The binder covers a broad, mostly helical surface of FliS, a flagellar secretion chaperone from Paenibacillaceae. Leucines and aromatic side chains make up much of this surface, with acidic and polar residues among them.

Target sequence: MNGQAQQAYLQMQVKTASPGELTLMLYNGCIRFMKQAQHCIETRDYAGKNQYIQKAQNIIEELLITLDPQYEISANLADLYRFMQSQLVEANIRLQVDSLQSCINLMTELKDTWAEAVKLARANAPVQEQA

Starting binder: QSEFLKSLSGENSPGYKEAKEIIDEIREIVEYIEEAVENGEMDIEPEELLEILAFKGIKKLTKEEREKLVLRLLFGED

Computed backbone of the complex, before any changes:
């Protein structure tokens, strides 16, 4: 499947996704960008590395902006996102694959936890929410 | 690479342990709610669960605004 066909499929998924599913798509997209940046570092593609790190940073910034400060856990999530941003800056400046890998690991664990929450919400939603 | 240099990056960097603890706390909260719902001790709305996990901002946008934002972030030209 070429890039245009895959992009069209993902765009259709966005149009049908719930808010929880959209967040999950952002986590997955961020992970993909970080893995692509990791590959760019390994192949000395510095323009590509900068572009993919920037795309990952854009997603994390949006996640940070959307936090609700009324909840105690939001402060903890903000700390997590800021740590990931610091590691992306270090990876970009110092070409450190390990800093990218730590972000990939953390975001993957967060994504898996979020996927559990989304699955739970779907299983227990009222009928009209499942429709 | 020396073990010392590896100890200063990645999972050994300052703050990684704290970041991991935050994720573990979120996981414990989700698991607790899952058990309570499964046991019939809690009847929580899907959106309330996600708001507990700080999902508010994306929900505030209209459906069209969410779509445009996510598409820009994932396929991003602008």
């Amino acid at each position: 499947m070429n890039g245009q066909a895959q992009q069209a499929y993902l765009q259709m998924q966005v149009k049908t996704a719930s808010p929880g599913e959209l967040t999950l798509m952002l986590y997955n997209g961020c992970i993909r960008f970080m893995k692509q940046a990791q590959h760019c570092i390994e192949t000395r593609d510095y323009a590509g590395k900068n572009q993919y790190i920037q795309k990952a940073q854009n997603i994390i910034e949006e996640l940070l902006i959307t936090l609700d400060p009324q909840y105690e856990i939001s402060a903890n999530l903000a700390d997590l996102y800021r740590f990931m941003q610091s590691q992306l800056v270090e990876a970009n400046i110092r070409l450190q694959v390990d800093s990218l890998q730590s972000c990939i690991n953390l975001m993957t664990e967060l994504k898996d936890t979020w996927a559990e929450a989304v699955k739970l919400a779907r299983a227990n939603a009222p009928v009209q929410e499942q429709a | 690479q020396s073990e010392f240099l590896k100890s200063l990056s990645g999972e050994n960097s300052p703050g990684y342990k704290e970041a991991k603890e935050i994720i573990d706390e979120i996981r414990e909260i989700v698991e607790y709610i899952e058990e309570a719902v499964e046991n019939g001790e809690m009847d929580i709305e899907p959106e309330e669960l996600l708001e507990i996990l700080a999902f508010k901002g994306i929900k505030k946008l209209t459906k069209e605004e969410r779509e445009k934002l996510v598409l820009r972030l994932l396929f991003g030209e602008d």

All structures and binding outcomes here come from computation, and none has been measured. Each mutant is built on the current lead and compared with it, so ranking higher means better predicted binding. Mutations are always in the binder, and the residues they contact belong to FliS.

## Mutant 1: positions 16 and 25

With aspartate in place of both Tyr16 and Glu25, the design ranks lower than the start. Tyr16 originally lies against the target's Phe83, Ser102 and Leu106, while Glu25 hydrogen bonds to Asn76. The mutant cannot be placed reliably, so its contacts are unknown. A short acid probably suits that greasy patch poorly, though either mutation could be responsible.

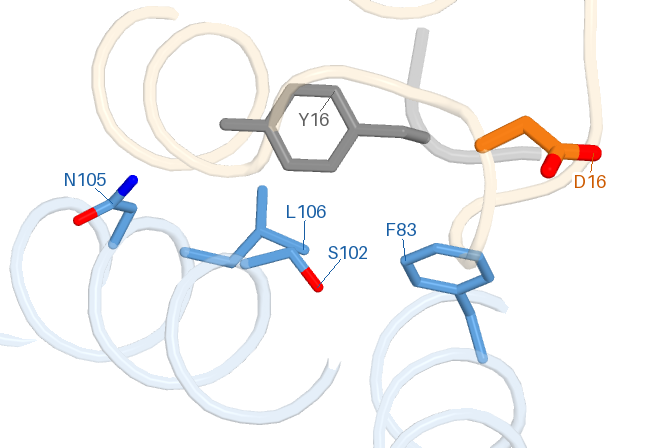
Aspartate in place of Tyr16, overlaid on the earlier pose near Phe83, Ser102 and Leu106, with the old side chain gray, the new one orange and target residues blue. In every panel, a dashed line is a polar contact in that particular model; some don't hold up in repeat predictions, and the text doesn't count them.

## Mutant 2: position 34

Tyrosine in place of Glu34 leaves the ranking about the same. Both side chains rest on the target's Leu120, and tyrosine removes a negative charge near Glu116. That apparent repulsion seems to cost little.

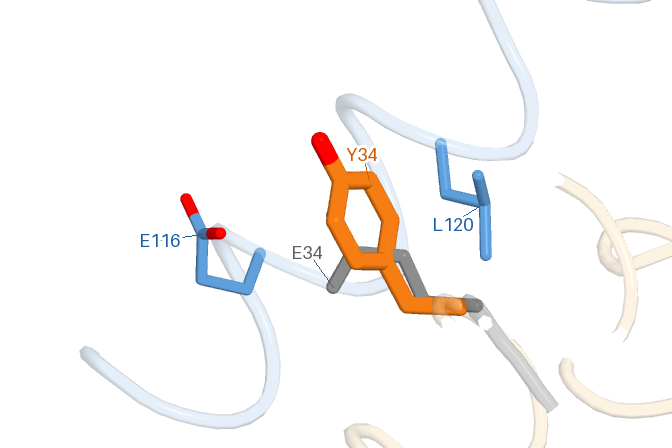
Tyrosine in place of Glu34, beside the target's Glu116 and Leu120.

## Mutant 3: positions 10 and 58

Histidines in place of Gly10 and Ile58 rank about level with the start. Both loop positions only graze FliS before and after: His10 is near Asp98 and Ser102, and His58 near Ile65 and Leu67. Neither ring finds a substantial contact.

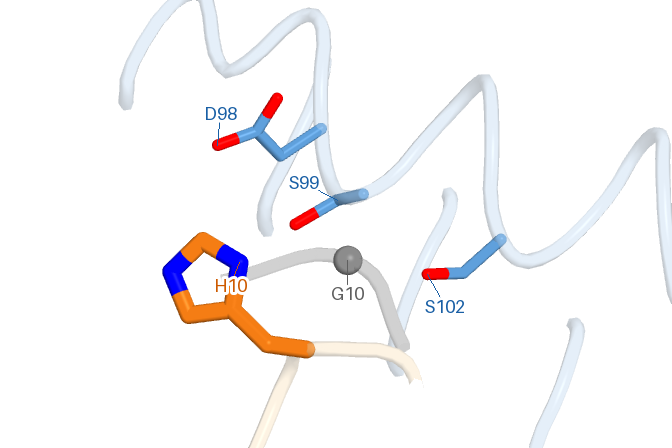
Histidine in place of Gly10, near the target's Asp98, Ser99 and Ser102.

## Mutant 4: positions 16 and 67

Lysine in place of Tyr16, with isoleucine in place of Glu67, ranks lower. The mutations remove the ring on the target's Phe83 and Leu106 and the glutamate against Val14 and Lys15, and no dependable pose emerges. Both charges have now fared poorly at position 16, suggesting a need for nonpolar surface, although neither was tried alone.

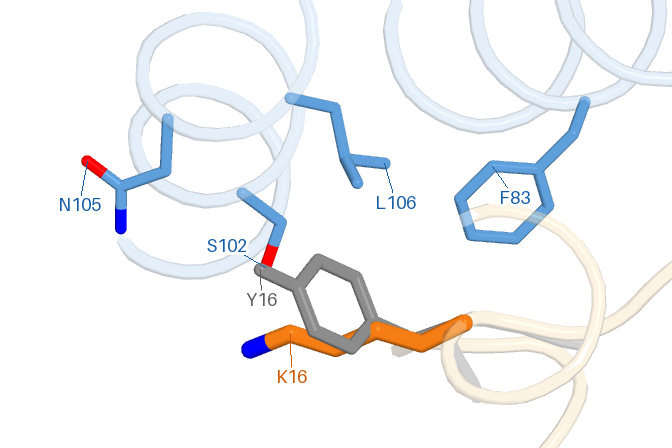
Lysine in place of Tyr16, with the target's Phe83, Ser102 and Leu106.

## Mutant 5: position 56

Alanine in place of Lys56 ranks higher and becomes the current lead. The lysine, at the end of helix 3, forms a salt bridge with the target's Asp68. Alanine gives that up but still touches Asp68 and adds Tyr71. A compact side chain may settle more easily against this target loop, and exposed salt bridges often contribute little because water competes for both charges.

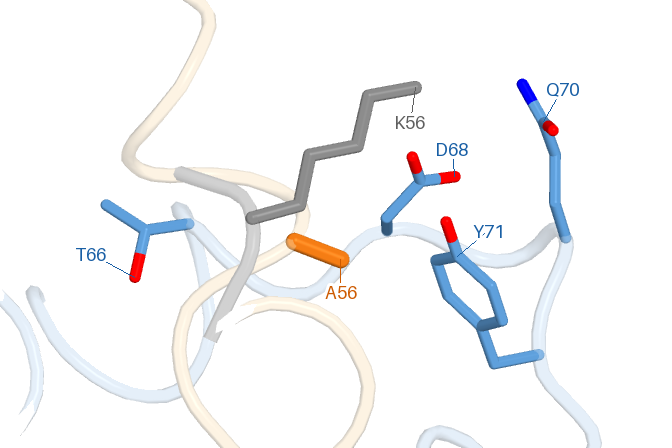
Alanine in place of Lys56, beside the target's Asp68 and Tyr71.

## Mutant 6: positions 56 and 67

Threonines in place of Ala56 and Glu67 make no real difference to the ranking. Position 56 trades the target's Asp68 and Tyr71 for Thr23 and Trp114, while position 67 keeps Lys15 and loses Val14. These exchanges may simply balance, and the lead stays.

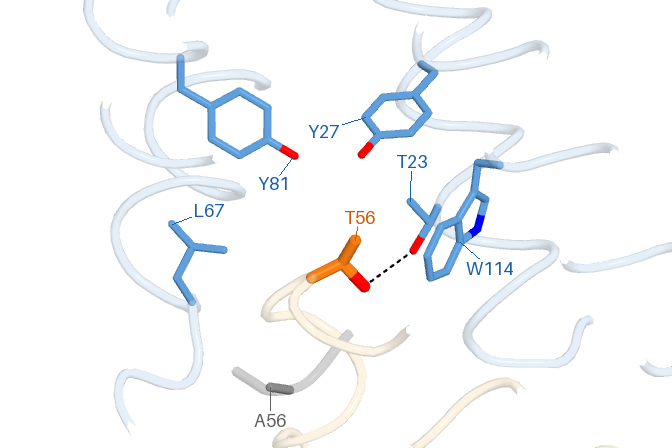
Threonine in place of Ala56 near the target's Thr23 and Trp114, with the old binder overlaid on the new pose.

## Mutant 7: positions 54 and 57

With leucine in place of Ala54 and glutamine in place of Gly57, the design ranks higher, and both mutations are carried forward. Ala54 hardly reaches the target's Trp114, whereas leucine packs against it and Ala117.

Gly57 offers only a backbone hydrogen bond to the target's Thr66. Glutamine reaches among Thr23, Leu63, Leu67, Tyr81 and Trp114, hydrogen bonding to Thr66, Tyr81 and the backbone of Leu63. Its amide plausibly fills space while satisfying polar groups, but this pair alone cannot show how the credit divides.

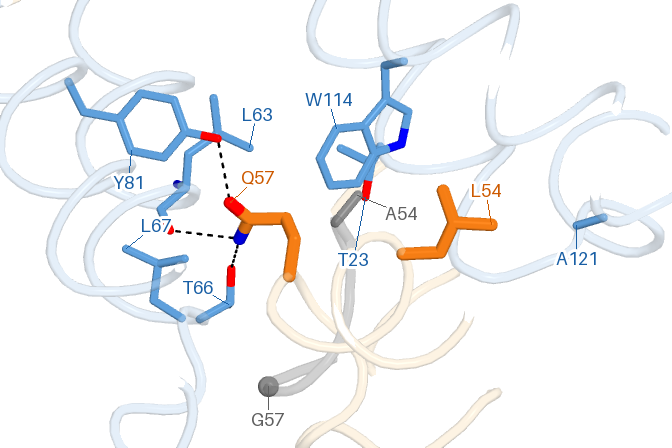
Glutamine in place of Gly57 and leucine in place of Ala54 near the target's Leu63, Thr66, Tyr81 and Trp114, with the old binder overlaid on the new pose.

## Mutant 8: positions 50 and 55

Glutamine in place of Leu50, together with methionine in place of Phe55, ranks far lower. Leu50 covers the target's Ala117, Leu120 and Ala121, while glutamine merely brushes Ala121. Methionine retains the contact with Pro19 and adds Tyr71. Lost hydrophobic packing at position 50 looks the likelier cause, though losing the ring at 55 could contribute.

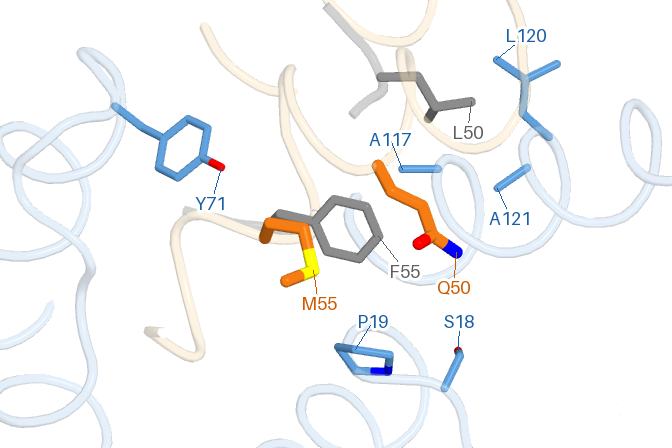
Methionine in place of Phe55 and glutamine in place of Leu50, with the target's Pro19, Tyr71, Ala117, Leu120 and Ala121.

## Mutant 9: positions 37 and 54

A mutant with glutamate in place of Val37 and alanine in place of Leu54 ranks far lower. Position 37 leaves the target's Leu120 and hydrogen bonds to Asn124. Alanine loses Ala117 and scarcely meets Trp114. Both mutations remove nonpolar contact, so from this pair either could explain the drop.

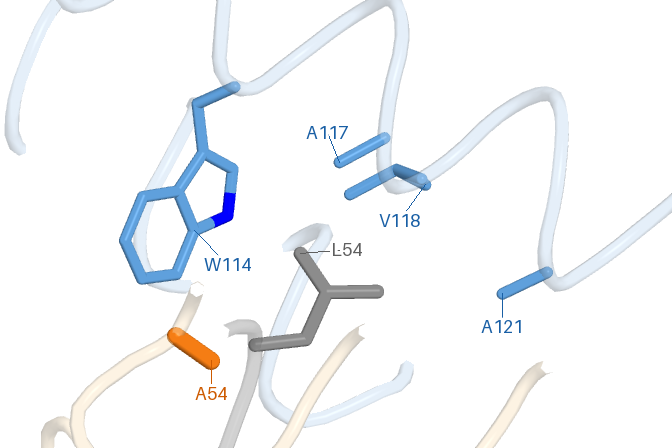
Alanine in place of Leu54, facing the target's Trp114, Ala117 and Val118.

## Mutant 10: positions 22 and 67

Alanine in place of Ile22 and lysine in place of Glu67 together rank lower. Ile22 spans the target's Asn76, Asp79 and Leu80, but alanine reaches only Asn76. Lysine keeps Val14 and Lys15 and adds a hydrogen bond to the latter's backbone. Thinner packing along binder helix 2 is a reasonable suspect, especially as its Ile26 also loses the target's Thr113.

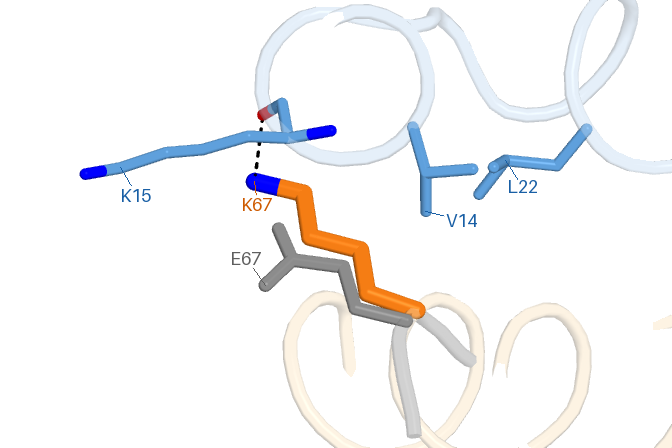
Lysine in place of Glu67, beside the target's Val14, Lys15 and Leu22.

## Mutant 11: positions 66 and 73

With glutamate in place of Arg66 and tyrosine in place of Leu73, the ranking holds steady. Position 66 keeps the target's Leu22 but loses Pro19. Tyrosine stays against Asn58, Ile59 and Glu62, giving up Leu26 and gaining a hydrogen bond to Glu62. In this pairing, the positive charge at 66 appears dispensable.

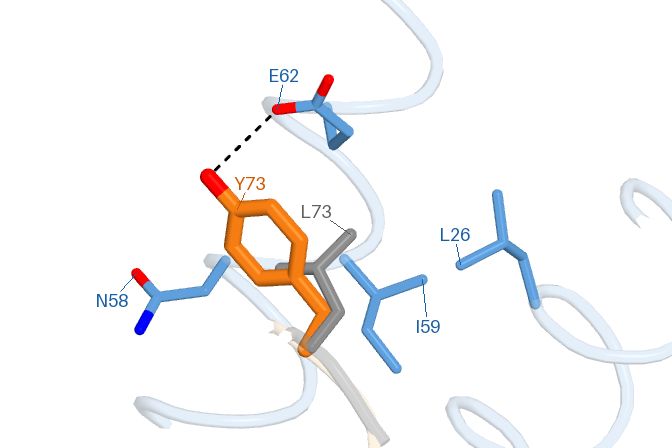
Tyrosine in place of Leu73, among the target's Leu26, Asn58, Ile59 and Glu62.

## Mutant 12: position 58

Phenylalanine in place of Ile58 ranks about even with the lead. Isoleucine touches the target's Pro19, whereas phenylalanine meets Leu22, Thr23, Leu26 and Thr66 and makes a backbone hydrogen bond to Thr66. Losses elsewhere, including binder Gln57 against Trp114, may offset the richer local contact.

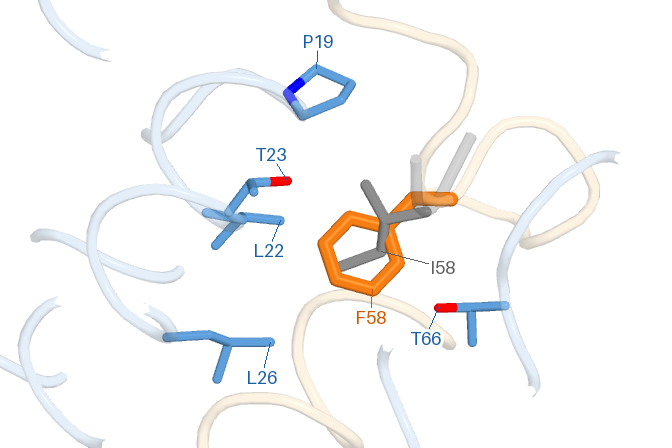
Phenylalanine in place of Ile58, with the target's Pro19, Leu22, Thr23, Leu26 and Thr66.

## Mutant 13: positions 69 and 75

Tyrosines in place of Leu69 and Phe75 leave the rank essentially unchanged. Position 69 still lies on the target's Glu62 and position 75 on Leu10. Neither new hydroxyl finds a hydrogen bond to FliS, which fits the lack of benefit.

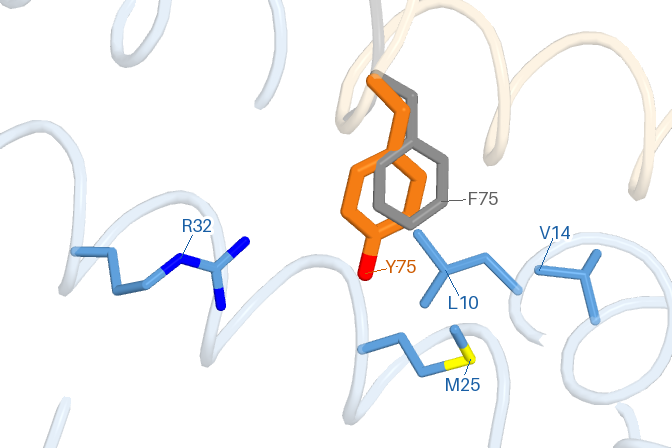
Tyrosine in place of Phe75, near the target's Leu10, Val14 and Met25.

## Mutant 14: position 37

Glutamate in place of Val37, on its own, ranks about the same as the lead. Like valine, it leans on the target's Leu120, presumably through its methylene groups. Since this mutation is tolerated alone, the large drop in mutant 9 points to the loss of binder Leu54.

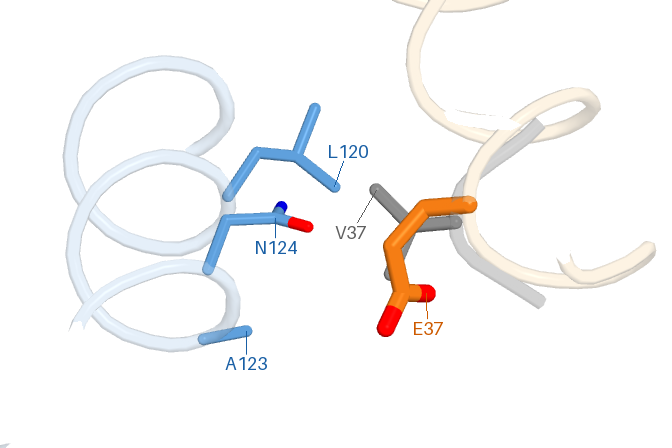
Glutamate in place of Val37, beside the target's Leu120 and Asn124.

## Mutant 15: positions 56 and 67

Phenylalanine in place of Ala56, paired with leucine in place of Glu67, ranks lower. The ring keeps the target's Tyr71 and adds Leu67, Ile73, Leu77 and Trp114, with the backbone bond to Asp68 intact. Leucine touches Val14 and Lys15 just as glutamate does. These contacts do not readily explain the decline. The ring may displace its neighbors, since binder Leu53 loses Trp114.

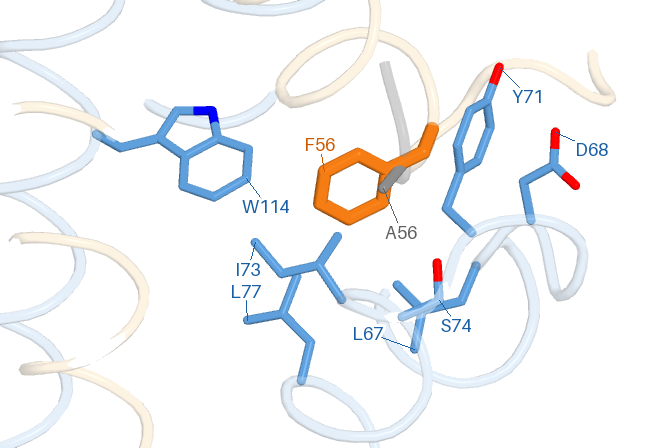
Phenylalanine in place of Ala56, among the target's Leu67, Tyr71, Ile73, Leu77 and Trp114.

## Mutant 16: positions 23 and 70

With phenylalanine in place of Ile23 and tryptophan in place of Val70, the design ranks far lower. In the lead, Ile23 nestles among the target's Leu80, Leu106, Glu109 and Leu110, and Val70 among Val14, Leu22 and Leu26. The mutant has no trustworthy pose to inspect, but large rigid rings could well overfill one or both sites.

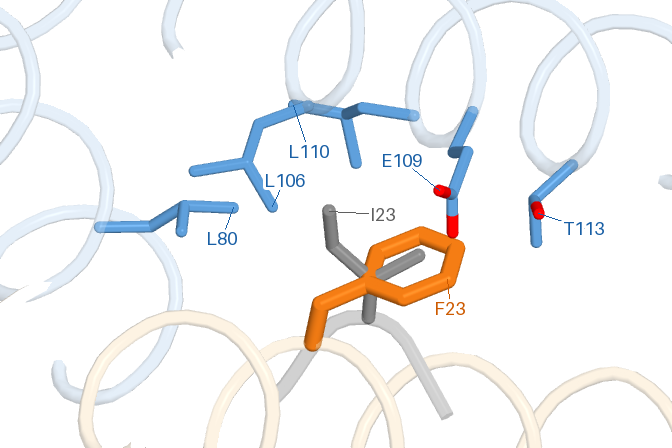
Phenylalanine in place of Ile23, with the target's Leu80, Leu106, Glu109 and Leu110.

## Mutant 17: positions 16 and 34

Methionine in place of Tyr16 plus leucine in place of Glu34 ranks far lower. Methionine keeps the target's Phe83 and Leu106 but loses Ser102, and leucine stays on Leu120. Nearby, binder Lys20 and Ile22 lose their packing against Glu109 and Leu80, respectively. Because position 34 tolerates tyrosine, suspicion falls on position 16, where hydrophobicity without the ring may be insufficient.

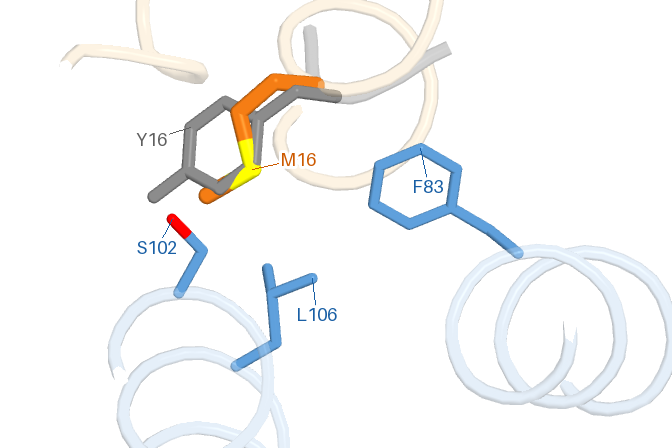
Methionine in place of Tyr16, against the target's Phe83, Ser102 and Leu106.

## Mutant 18: position 27

Lysine in place of Arg27 ranks on a par with the lead. It preserves the salt bridge to the target's Glu109 and adds contact with Thr113. Either positive side chain seems to serve.

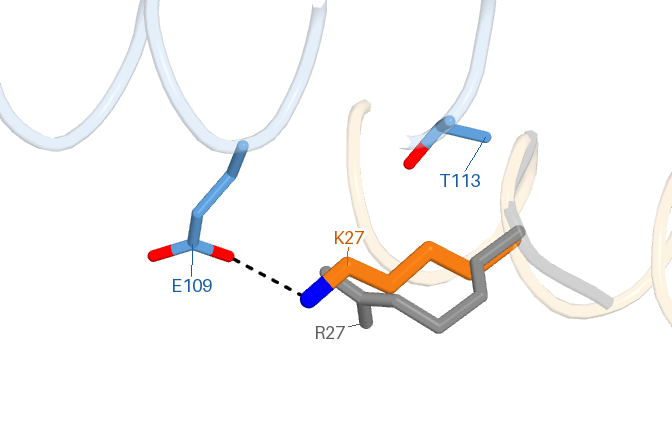
Lysine in place of Arg27, beside the target's Glu109 and Thr113.

## Mutant 19: positions 47 and 66

Glutamine in place of Glu47, with tyrosine in place of Arg66, ranks far higher and becomes the current lead. Position 47 has no persistent contact with FliS in either form. Arg66 touches the target's Pro19 and Leu22, while tyrosine lies on Leu22 and Leu26 and hydrogen bonds to Thr23. A ring with a polar tip suits two leucines beside a threonine, so tyrosine is the likelier contributor, although an indirect effect from position 47 remains possible.

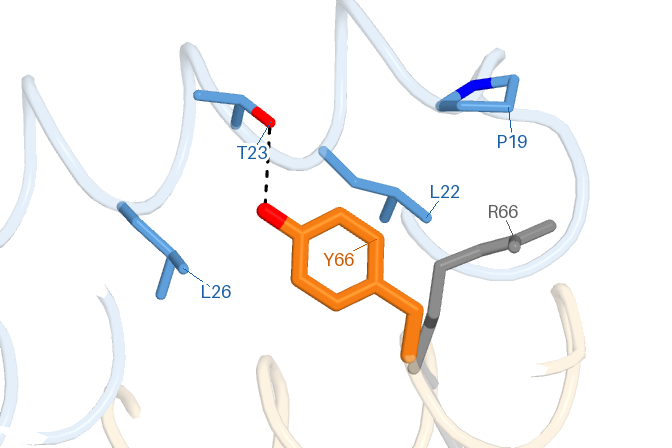
Tyrosine in place of Arg66, with the target's Pro19, Leu22, Thr23 and Leu26.

## What FliS wants from a binder

Mutant 19 is the best design overall and ranks far higher than the start, with a confidently predicted interface. It carries Gln47, Leu54, Ala56, Gln57 and Tyr66.

Final binder: QSEFLKSLSGENSPGYKEAKEIIDEIREIVEYIEEAVENGEMDIEPQELLEILLFAQIKKLTKEEYEKLVLRLLFGED

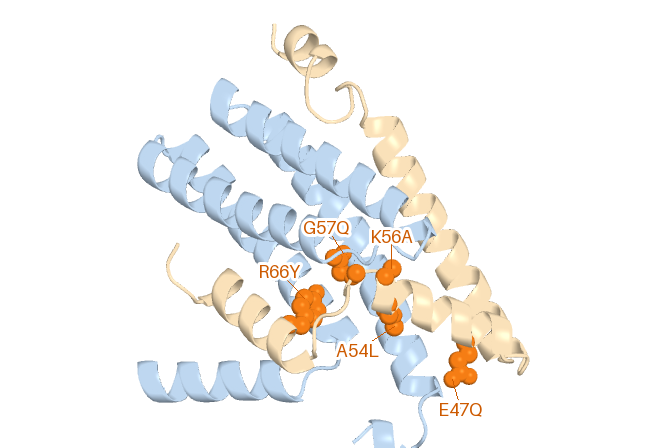
The whole final complex, with the target pale blue, the binder pale orange and side chains that differ from the start as orange spheres.

The predictions favor aliphatic packing on the target helix running from Trp114 to Ala121. Binder Leu54 has the clearest support there, and Leu50 probably matters too. Next to them, the favored arrangement is a small residue at 56 against the target's Asp68 and Tyr71, followed by a glutamine at 57 that hydrogen bonds to Thr66 and Tyr81.

On the other two contacting helices, the evidence comes mostly from paired mutations. It favors binder Tyr16 over the target's Phe83 and Leu106, binder Tyr66 over Leu22 and Leu26, and medium-sized branched side chains at binder positions 22, 23 and 70. Arginine and lysine do equally well at 27, opposite the target's Glu109, and the substitutions tried at 10, 58, 69, 73 and 75 are tolerated without gain.

The predictions argue against shrinking Leu54 and, less directly, against making position 50 polar, trimming Ile22, replacing Tyr16 or putting bulky rings at 23, 56 and 70. Extra contacts alone do not reliably improve predicted binding, and the favored side chains are those that appear to fit the available space while leaving their neighbors' packing largely intact.